Tuning a nanobody against the bacterial protein DarP

A single phenylalanine is the only aromatic residue in this largely helical site on DarP, the dual-action ribosomal maturation protein. Around the site, leucines and alanines mix with charged and polar side chains. Nothing was tested at the bench, so all structures and binding outcomes here are computed.

The target sequence: MTDFIHGDTWDEEEGKSKSQVKREMHELQKLGEELVALSAAARAKVPLDDELKDALQLADKLGNKREALRRHIQFIGRLMRSRDLEPIEQALAILRNTNQAATRQFHKVEHWRDKLLSDNDALTEFIAAYPDVDVQQLRQLIRNAKKEQEKQQPPKYYRELFQLIKPLIITE

The starting nanobody: QVQLQESGGGLVQAGGSLRLSCAASGNISLYLSMGWYRQAPGKEREFVAAIDSDGSTKYADSVKGRFTISRDNAKNTVYLQMNSLKPEDTAVYYCASKGGLYWGQGTQVTVSS

Modelled complex:
């Protein structure tokens, strides 16, 4: 017999069933996994109290001890039961969305760069979309990047082309 | 949703070198801490190295001084330079986020004596 099948026996916590408590602990464990995975810069943006910060620092130290880390993530999940998670969830939602948006914008710059190097019509399309571009500099970088690719040279102008168009495409 | 792809594995003589690459989709390295793990046949997966968004690094004792983790933000890629390779380094090497949230498919490294 499994514990999560047996009836609607309510947990001591505020009228929740045993099934609800188990689902919530699984969600908290996933939240703990995400907090552990965050870079230091991203984690600094999450409103964490000292107890959670200390627990996450220990998780960082356990990185080469997989079973101990697994158990410690479960402990982090339990710590989160005793506090208001809304500020943490809101910060994580912003980080997830910002990362996805940044990823899409970065790929858009890469797409334009590669298109400018492979499609003869792309220059006209780009100027129409981003009329503030220095057209003469853009043409020069495209020509030079094509030459370095043909000669199998280091991708100096390929990288410079990205840097030229990036601030026009990504305005923040 | 994050995709990780390792490359650069192969067969090498003891004492040799390899460089592994891990390409990540988008600019994910600024969001997640990244690392390398390895799994030898019949053994559990073990930590090798990690790098954070600020460039700080961490290494397993067994690889300190021989392996170097690095990143190239322009390519959104993490590298593992492996020098002075030993037969004991033979394993499948995985790129992963810290804590194992995202994993690559692995690349085989074989070090012959």
């Amino acid at each position: 017999m499994t514990d999560f099948i047996h009836g609607d026996t309510w947990d001591e916590e505020e009228g929740k069933s045993k099934s609800q408590v188990k689902r919530e602990m699984h969600e908290l464990q996933k939240l703990g996994e995400e907090l552990v995975a965050l870079s230091a810069a991203a984690r600094a943006k999450v409103p964490l109290d000292d107890e959670l910060k200390d627990a996450l620092q220990l998780a960082d130290k356990l990185g080469n001890k997989r079973e101990a880390l697994r158990r410690h993530i479960q402990f982090i999940g339990r710590l989160m039961r005793s506090r208001d998670l809304e500020p943490i969830e809101q910060a994580l939602a912003i980080l997830r969305n910002t990362n996805q948006a940044a990823t899409r914008q970065f790929h858009k710059v890469e797409h334009w760069r590669d298109k400018l190097l492979s499609d003869n019509d792309a220059l006209t399309e780009f100027i129409a979309a981003y009329p503030d571009v220095d057209v003469q500099q853009l043409r020069q970088l495209i020509r030079n990047a094509k030459k370095e690719q043909e000669k199998q040279q280091p991708p100096k102008y390929y990288r410079e082309l990205f840097q030229l168009i990036k601030p026009l495409i990504i305005t923040e | 949703q994050v995709q990780l792809q390792e490359s650069g594995g192969g067969l090498v003589q003891a004492g040799g070198s390899l460089r592994l690459s891990c390409a990540a989709s988008g600019n994910i390295s600024l969001y997640l801490s990244m690392g390398w793990y390895r799994q030898a046949p019949g053994k559990e997966r073990e930590f090798v190295a990690a790098i954070d968004s600020d460039g700080s690094t961490k290494y397993a004792d067994s690889v300190k001084g021989r392996f170097t983790i690095s990143r190239d933000n322009a390519k959104n890629t993490v590298y593992l330079q492996m020098n002075s390779l030993k037969p004991e380094d033979t394993a499948v090497y995985y790129c992963a986020s810290k804590g194992g949230l995202y994993w690559g498919q692995g690349t085989q490294v074989t070090v012959s004596s």

Numbering runs sequentially along each chain, without an antibody scheme. Replacements are always in the binder, and the residues they touch are the target's.

The first variant carried Asn27Gln/Ile28Tyr in CDR1, where the old contacts were unknown because the starting design had no reliable pose. Grafting the pair on improved the predicted grip, and it became the running best. Gln27 lay against Arg96, while Tyr28 hydrogen-bonded to Glu34 and Arg96 and packed among Leu38, Leu92 and Leu95. Covering those leucines may have anchored the loop.

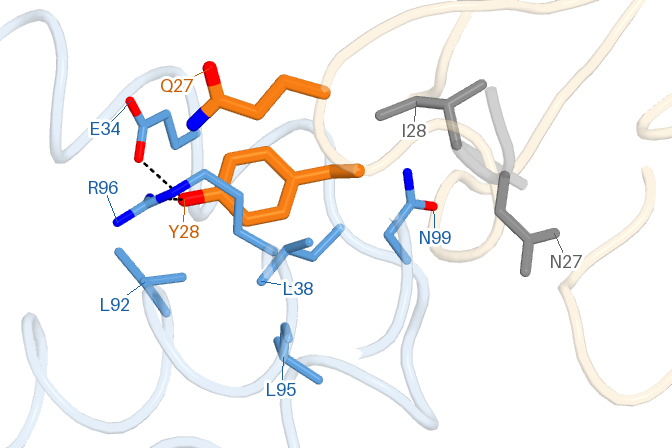
Asn27Gln/Ile28Tyr near Glu34, Leu95 and Arg96, with the old binder laid onto the new pose, old side chains gray, new ones orange and target residues blue. Throughout, dashed lines are the polar contacts of just the one model drawn; the text follows the consensus of the predictions, so the two can differ.

Leu32Trp/Ser33Tyr changed two CDR1 residues that rested on Ala37 and Ser39, respectively. Predicted binding deteriorated, and the variant was dropped. No credible pose emerged, perhaps because two large rings could not fit so close to the target's backbone.

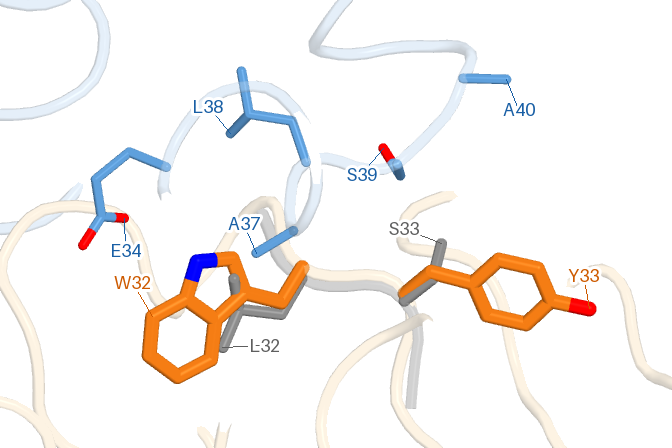
Leu32Trp/Ser33Tyr beside Ala37, Leu38 and Ser39.

Next came Ser29Phe/Tyr31His/Ser33Pro. The backbone of Ser29 bonded to the target's Asn99, and Ser33 touched Ser39. Tyr31 bonded to Ser39 through its backbone and packed on Ala42, Leu95, Thr98 and Asn99. All told, this variant was predicted to bind more strongly, and it was kept. Positions 29 and 33 retained their contacts, while His31 added hydrogen bonds to Thr98 and the Leu95 backbone. Those bonds may have helped, as may proline's stiffening of the loop.

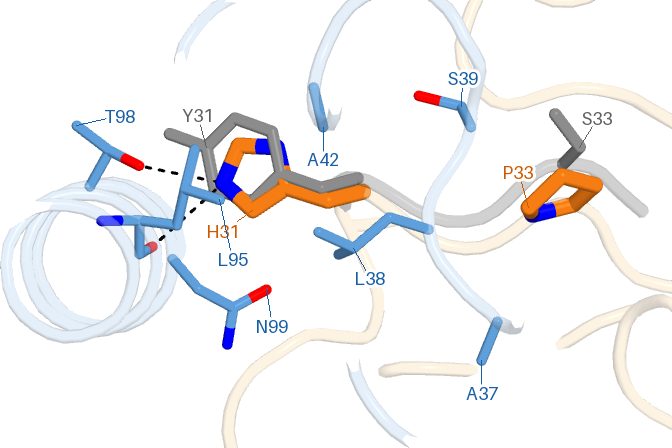
Tyr31His/Ser33Pro near Ser39, Leu95 and Thr98.

His31Gln/Pro33Phe replaced that hydrogen-bonding histidine and the proline on Ser39. Afterwards the binder was expected to hold on far more loosely, and the pair was discarded. With no dependable pose, either a flexible amide at 31 or a bulky ring at 33 could have been responsible.

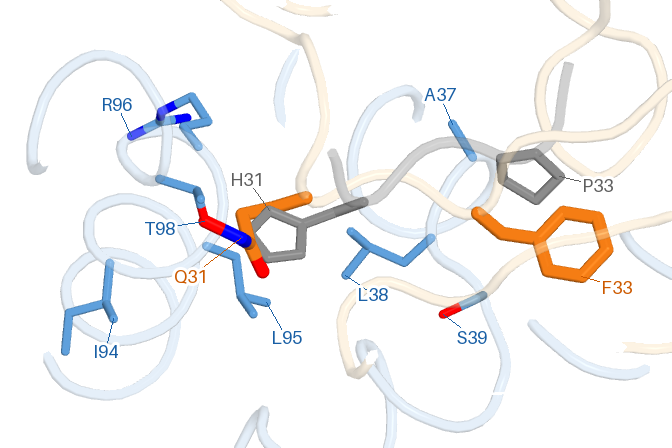
His31Gln/Pro33Phe near Ser39, Leu95 and Thr98.

Tyr28Leu removed the ring that bonded to Glu34 and Arg96 and packed on Leu92 and Leu95. For this binder, the computed association was favored, making it the running best. Leu28 still packed on Glu34, Leu95 and Arg96 but made no hydrogen bonds, so those were evidently dispensable. The contacts alone did not explain the gain; a compact, nonpolar side chain may simply have fitted better.

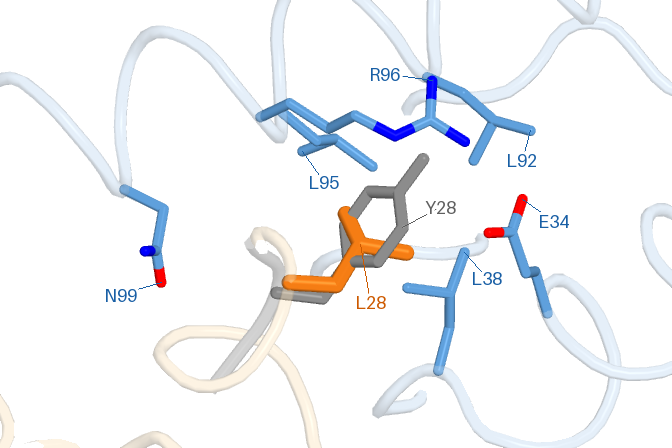
Tyr28Leu among Glu34, Leu95 and Arg96.

Gln27Leu/Phe29Ser was built from that design, in which Gln27 lay on Arg96 and both backbones bonded to the target's Asn99. It was predicted to be much the weaker binder and was set aside. Both bonds survived and Leu27 also reached Gln100, so the contacts offered no clear reason for the loss.

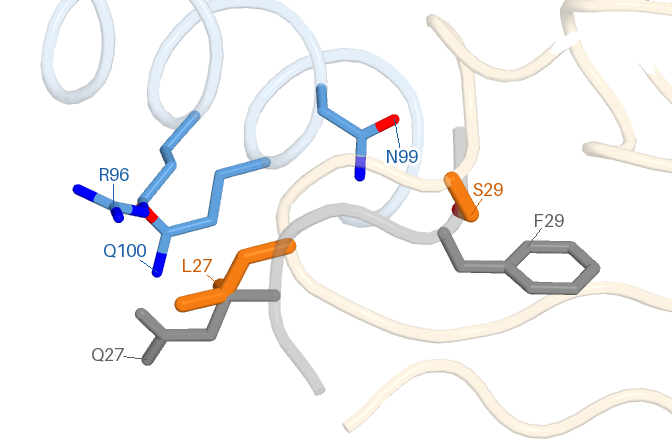
Gln27Leu/Phe29Ser beside Arg96, Asn99 and Gln100.

His31Leu altered only the residue that bonded to Ser39, Thr98 and Leu95. Grafting it onto the running best greatly loosened the modelled grip, so histidine stayed. Leucine kept the backbone pairing with Ser39 and packed on Leu38, Ala42 and Leu95, but lost the bonds to Thr98 and the Leu95 backbone. Nonpolar packing apparently could not compensate for leaving those polar groups unpartnered.

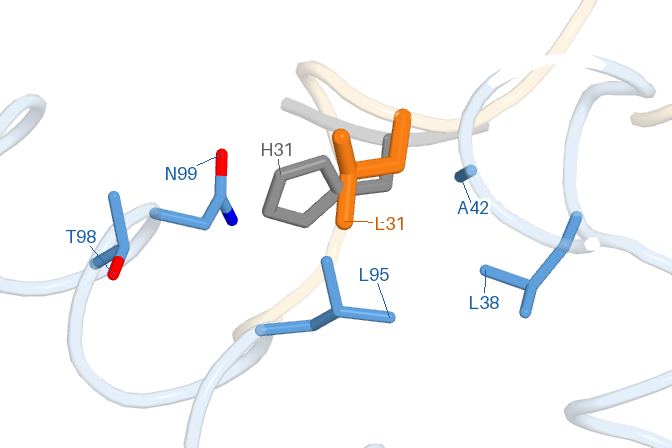
His31Leu among Leu38, Ala42, Leu95 and Thr98.

Leu28Phe/His31Pro/Lys98Asn changed the leucine on Leu95, the histidine bonded to Thr98, and a CDR3 lysine that formed a salt bridge with Asp60. Predicted binding fell sharply, and none of the three was retained. The pose became uncertain. Proline lacks both a backbone NH and a polar side chain, and asparagine cannot form a salt bridge, so there were several plausible causes.

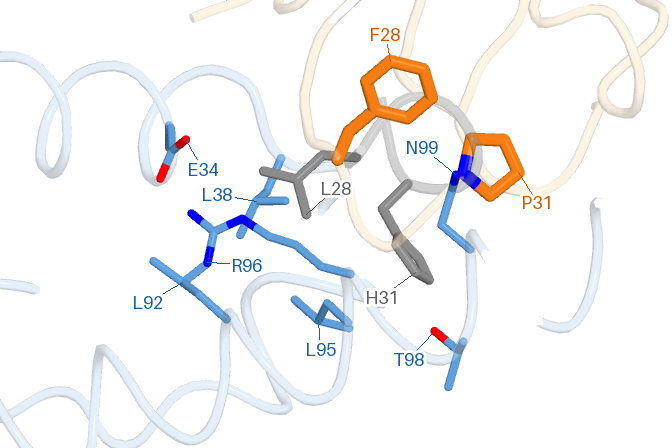
Leu28Phe/His31Pro near Leu95 and Thr98, with the variant laid onto the earlier design's pose.

Tyr102Ser shortened a CDR3 residue that only grazed Glu33, Glu34 and Ala37. On balance, the variant was predicted to bind about the same, and the running best stood. Serine made no lasting contact, suggesting that the ring had contributed little.

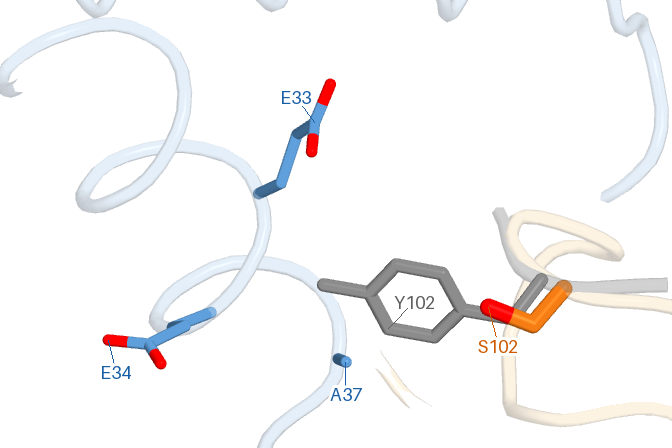
Tyr102Ser opposite Glu33, Glu34 and Ala37.

In Leu28Ser/Leu30Glu/Gly100Tyr, the old leucines had packed on the target's Leu95 and Asn99, respectively, and the CDR3 glycine had brushed Asn64. After these replacements, the modelled hold was far looser, and they were abandoned. No trustworthy pose remained. Making two nonpolar contacts polar was a likely cost, though tyrosine may also have strained CDR3.

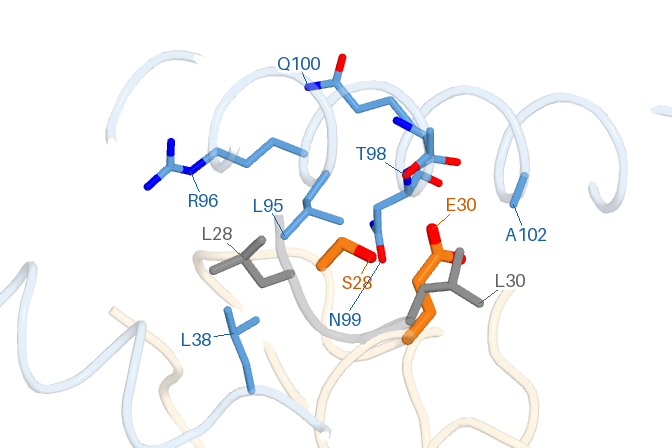
Leu28Ser/Leu30Glu near Leu95 and Asn99, with the variant laid onto the earlier design's pose.

Leu30Met/Gly99His replaced the leucine on the target's Asn99 and a CDR3 glycine that scarcely reached Gly63, Asn64 and Leu69. The predicted association was favored, and both were carried forward. Met30 kept leucine's contacts, whereas the binder's His99 hydrogen-bonded to Asp60 and packed on Gly63 and Leu69. Framework residues Ala74 and Asn76 also gained bonds, to the target's Thr103 and Asn99. Filling the space beside Asp60 seemed the likelier benefit, though neither replacement was tried alone.

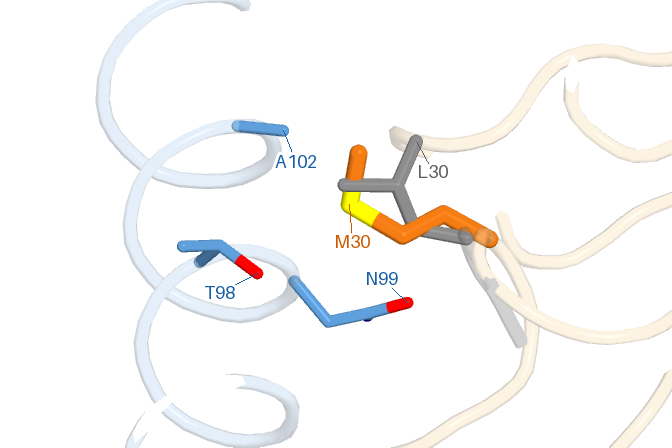
Leu30Met beside Thr98, Asn99 and Ala102.

Gln27Asn/Leu32Phe/Pro33Ser was made from this design, at positions touching Arg96, the Ala37 and Leu38 pair, and Ser39, respectively. It was the weaker binder in the prediction and went no further. Asn27 and Phe32 kept the old contacts and Ser33 bonded to the Ala37 backbone, but the binder's Lys98 lost a hydrogen bond to the Val36 backbone. Without proline, the loop may have settled differently.

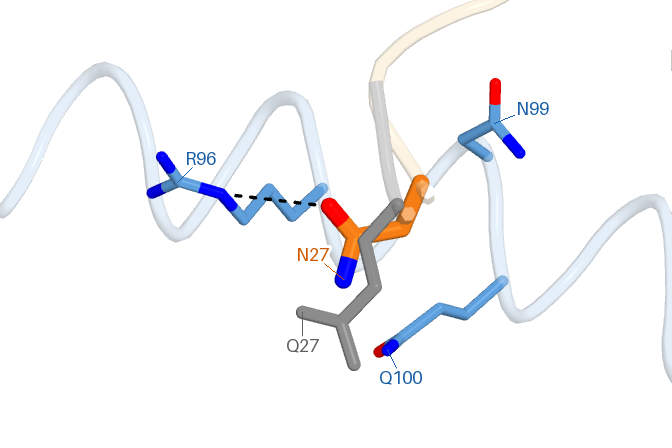
Gln27Asn beside Arg96, Asn99 and Gln100.

Pro33Trp/His99Leu exchanged the proline on Ser39 and the histidine bonded to Asp60. Adding the pair loosened the predicted grip, so it was rejected. Trp33 hardly engaged the target, and Leu99 kept Gly63 and Leu69 but lost Asp60, an unsuitable partner for a hydrocarbon. The binder's Lys98 again lost its Val36 bond. Any of these losses could have mattered.

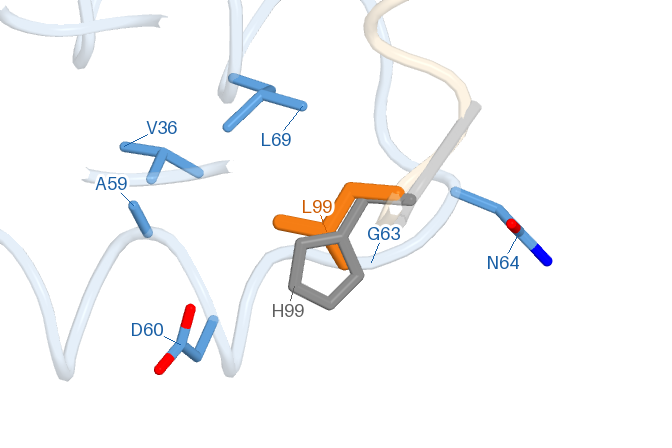
His99Leu near Asp60, Gly63 and Leu69.

Phe29Trp/Leu32Ala/Lys98Arg involved a backbone bond to the target's Asn99, packing on Ala37 and Leu38, and the lysine that bonded to the Val36 and Leu38 backbones and paired with Asp60. Computed binding deteriorated steeply, and the running best was unchanged. Trp29 kept its bond, but Ala32 left little packing. Arg98 retained Asp60 and Leu38 while losing Val36; its broader charged tip may have fitted poorly near the target's positive Arg43.

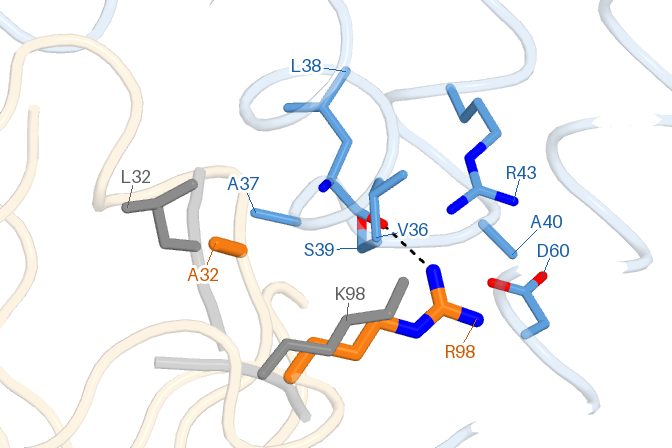
Leu32Ala/Lys98Arg near Val36, Leu38, Arg43 and Asp60.

Phe29Tyr/Leu32Asp/Leu101Val revisited positions 29 and 32 along with a CDR3 leucine lying on Val36 and Ala37. Overall, the variant was expected to bind more weakly and was not kept. Tyr29 preserved the backbone bond and Val101 additionally touched Glu33, but Asp32 lost Leu38 and the binder's Lys98 lost Val36. A carboxylate probably suited this nonpolar patch poorly.

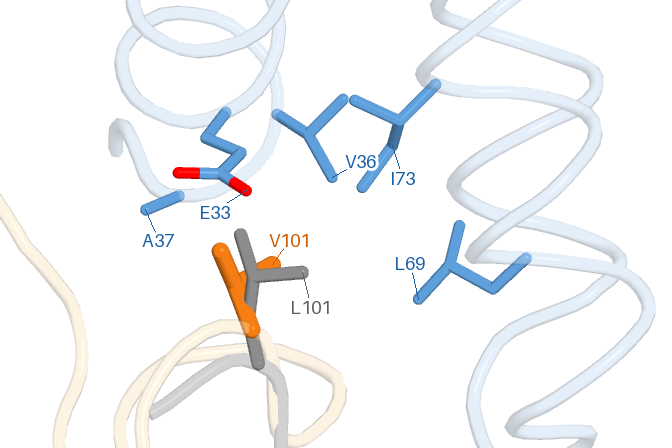
Leu101Val near Glu33, Val36 and Ala37.

Leu32Ala/Tyr102Leu changed the leucine on Ala37 and Leu38 and the tyrosine skimming Glu33, Glu34 and Ala37. The resulting binder was predicted to hold on more loosely, and it was dropped. Ala32 made only glancing contact, Leu102 made no steady one, and the binder's Leu101 shifted from Ala37 toward Leu69. Since serine had been tolerated at 102, the lost packing at 32 was the likelier cause.

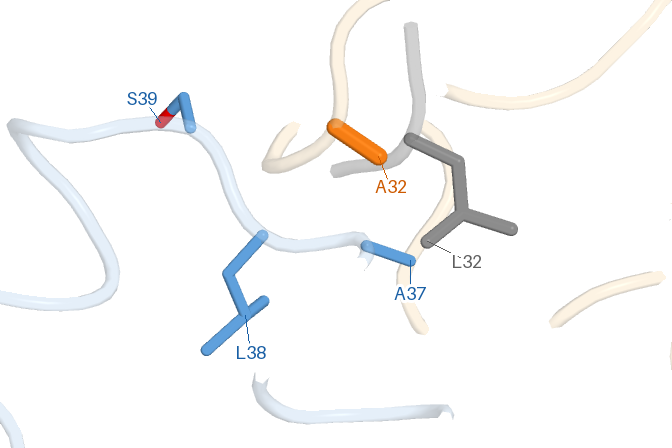
Leu32Ala beside Ala37, Leu38 and Ser39.

Met30His/Lys98Arg replaced the methionine on the target's Asn99 and the lysine paired with Asp60. The modelled association was strongly disfavored, and neither was adopted. His30 kept methionine's contacts, but Arg98 again missed Val36, and the binder's Phe29, His31 and Ala74 lost bonds to Asn99, Thr98 and Thr103, respectively. Both arginine variants fared badly, which cast suspicion on that replacement without isolating it.

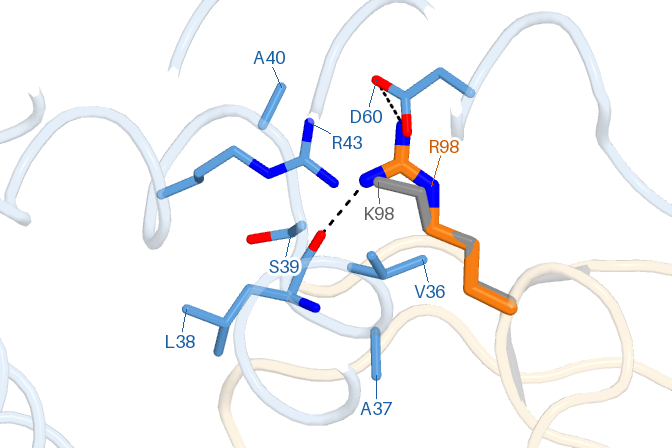
Lys98Arg near Val36, Leu38, Arg43 and Asp60.

The best design overall was therefore the one completed by Leu30Met/Gly99His. It carried Asn27Gln/Ile28Leu/Ser29Phe/Leu30Met/Tyr31His/Ser33Pro/Gly99His and was predicted to bind far better than the start, with a confidently modelled interface.

Its sequence: QVQLQESGGGLVQAGGSLRLSCAASGQLFMHLPMGWYRQAPGKEREFVAAIDSDGSTKYADSVKGRFTISRDNAKNTVYLQMNSLKPEDTAVYYCASKHGLYWGQGTQVTVSS

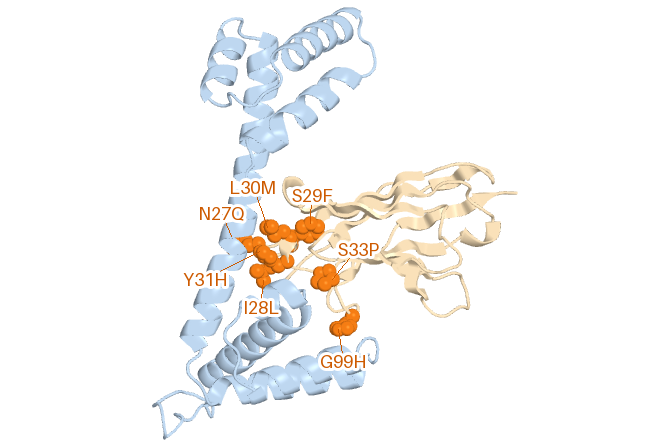
The final complex, with the target pale blue, the binder pale orange and side chains that differ from the start as orange spheres.

Against this target, the predictions favored a CDR1 spanning the Leu95 to Asn99 helix and the Ala37 to Ser39 stretch. The clearest preferences, each from a single replacement, were leucine over tyrosine at binder position 28, packing on Leu95, and histidine over leucine at 31, bonding to Thr98 and the Leu95 backbone. Combined replacements more tentatively supported glutamine at 27, methionine at 30, leucine at 32 to cover Ala37 and Leu38, and compact proline at 33. Positions 29 and 30 bonded to the target's Asn99 through their backbones.

In CDR3, the predictions favored lysine at 98 and histidine at 99, both engaging Asp60, with Leu101 on Val36 and Ala37; position 102 mattered little. The binder's framework, at Ala74 and Lys75, rested on the site's lone aromatic, Phe106. On this computed evidence, the things to avoid were losing the hydrogen bonds at 31 and, less certainly, large rings at 33, tiny or charged residues at 32, and arginine at 98.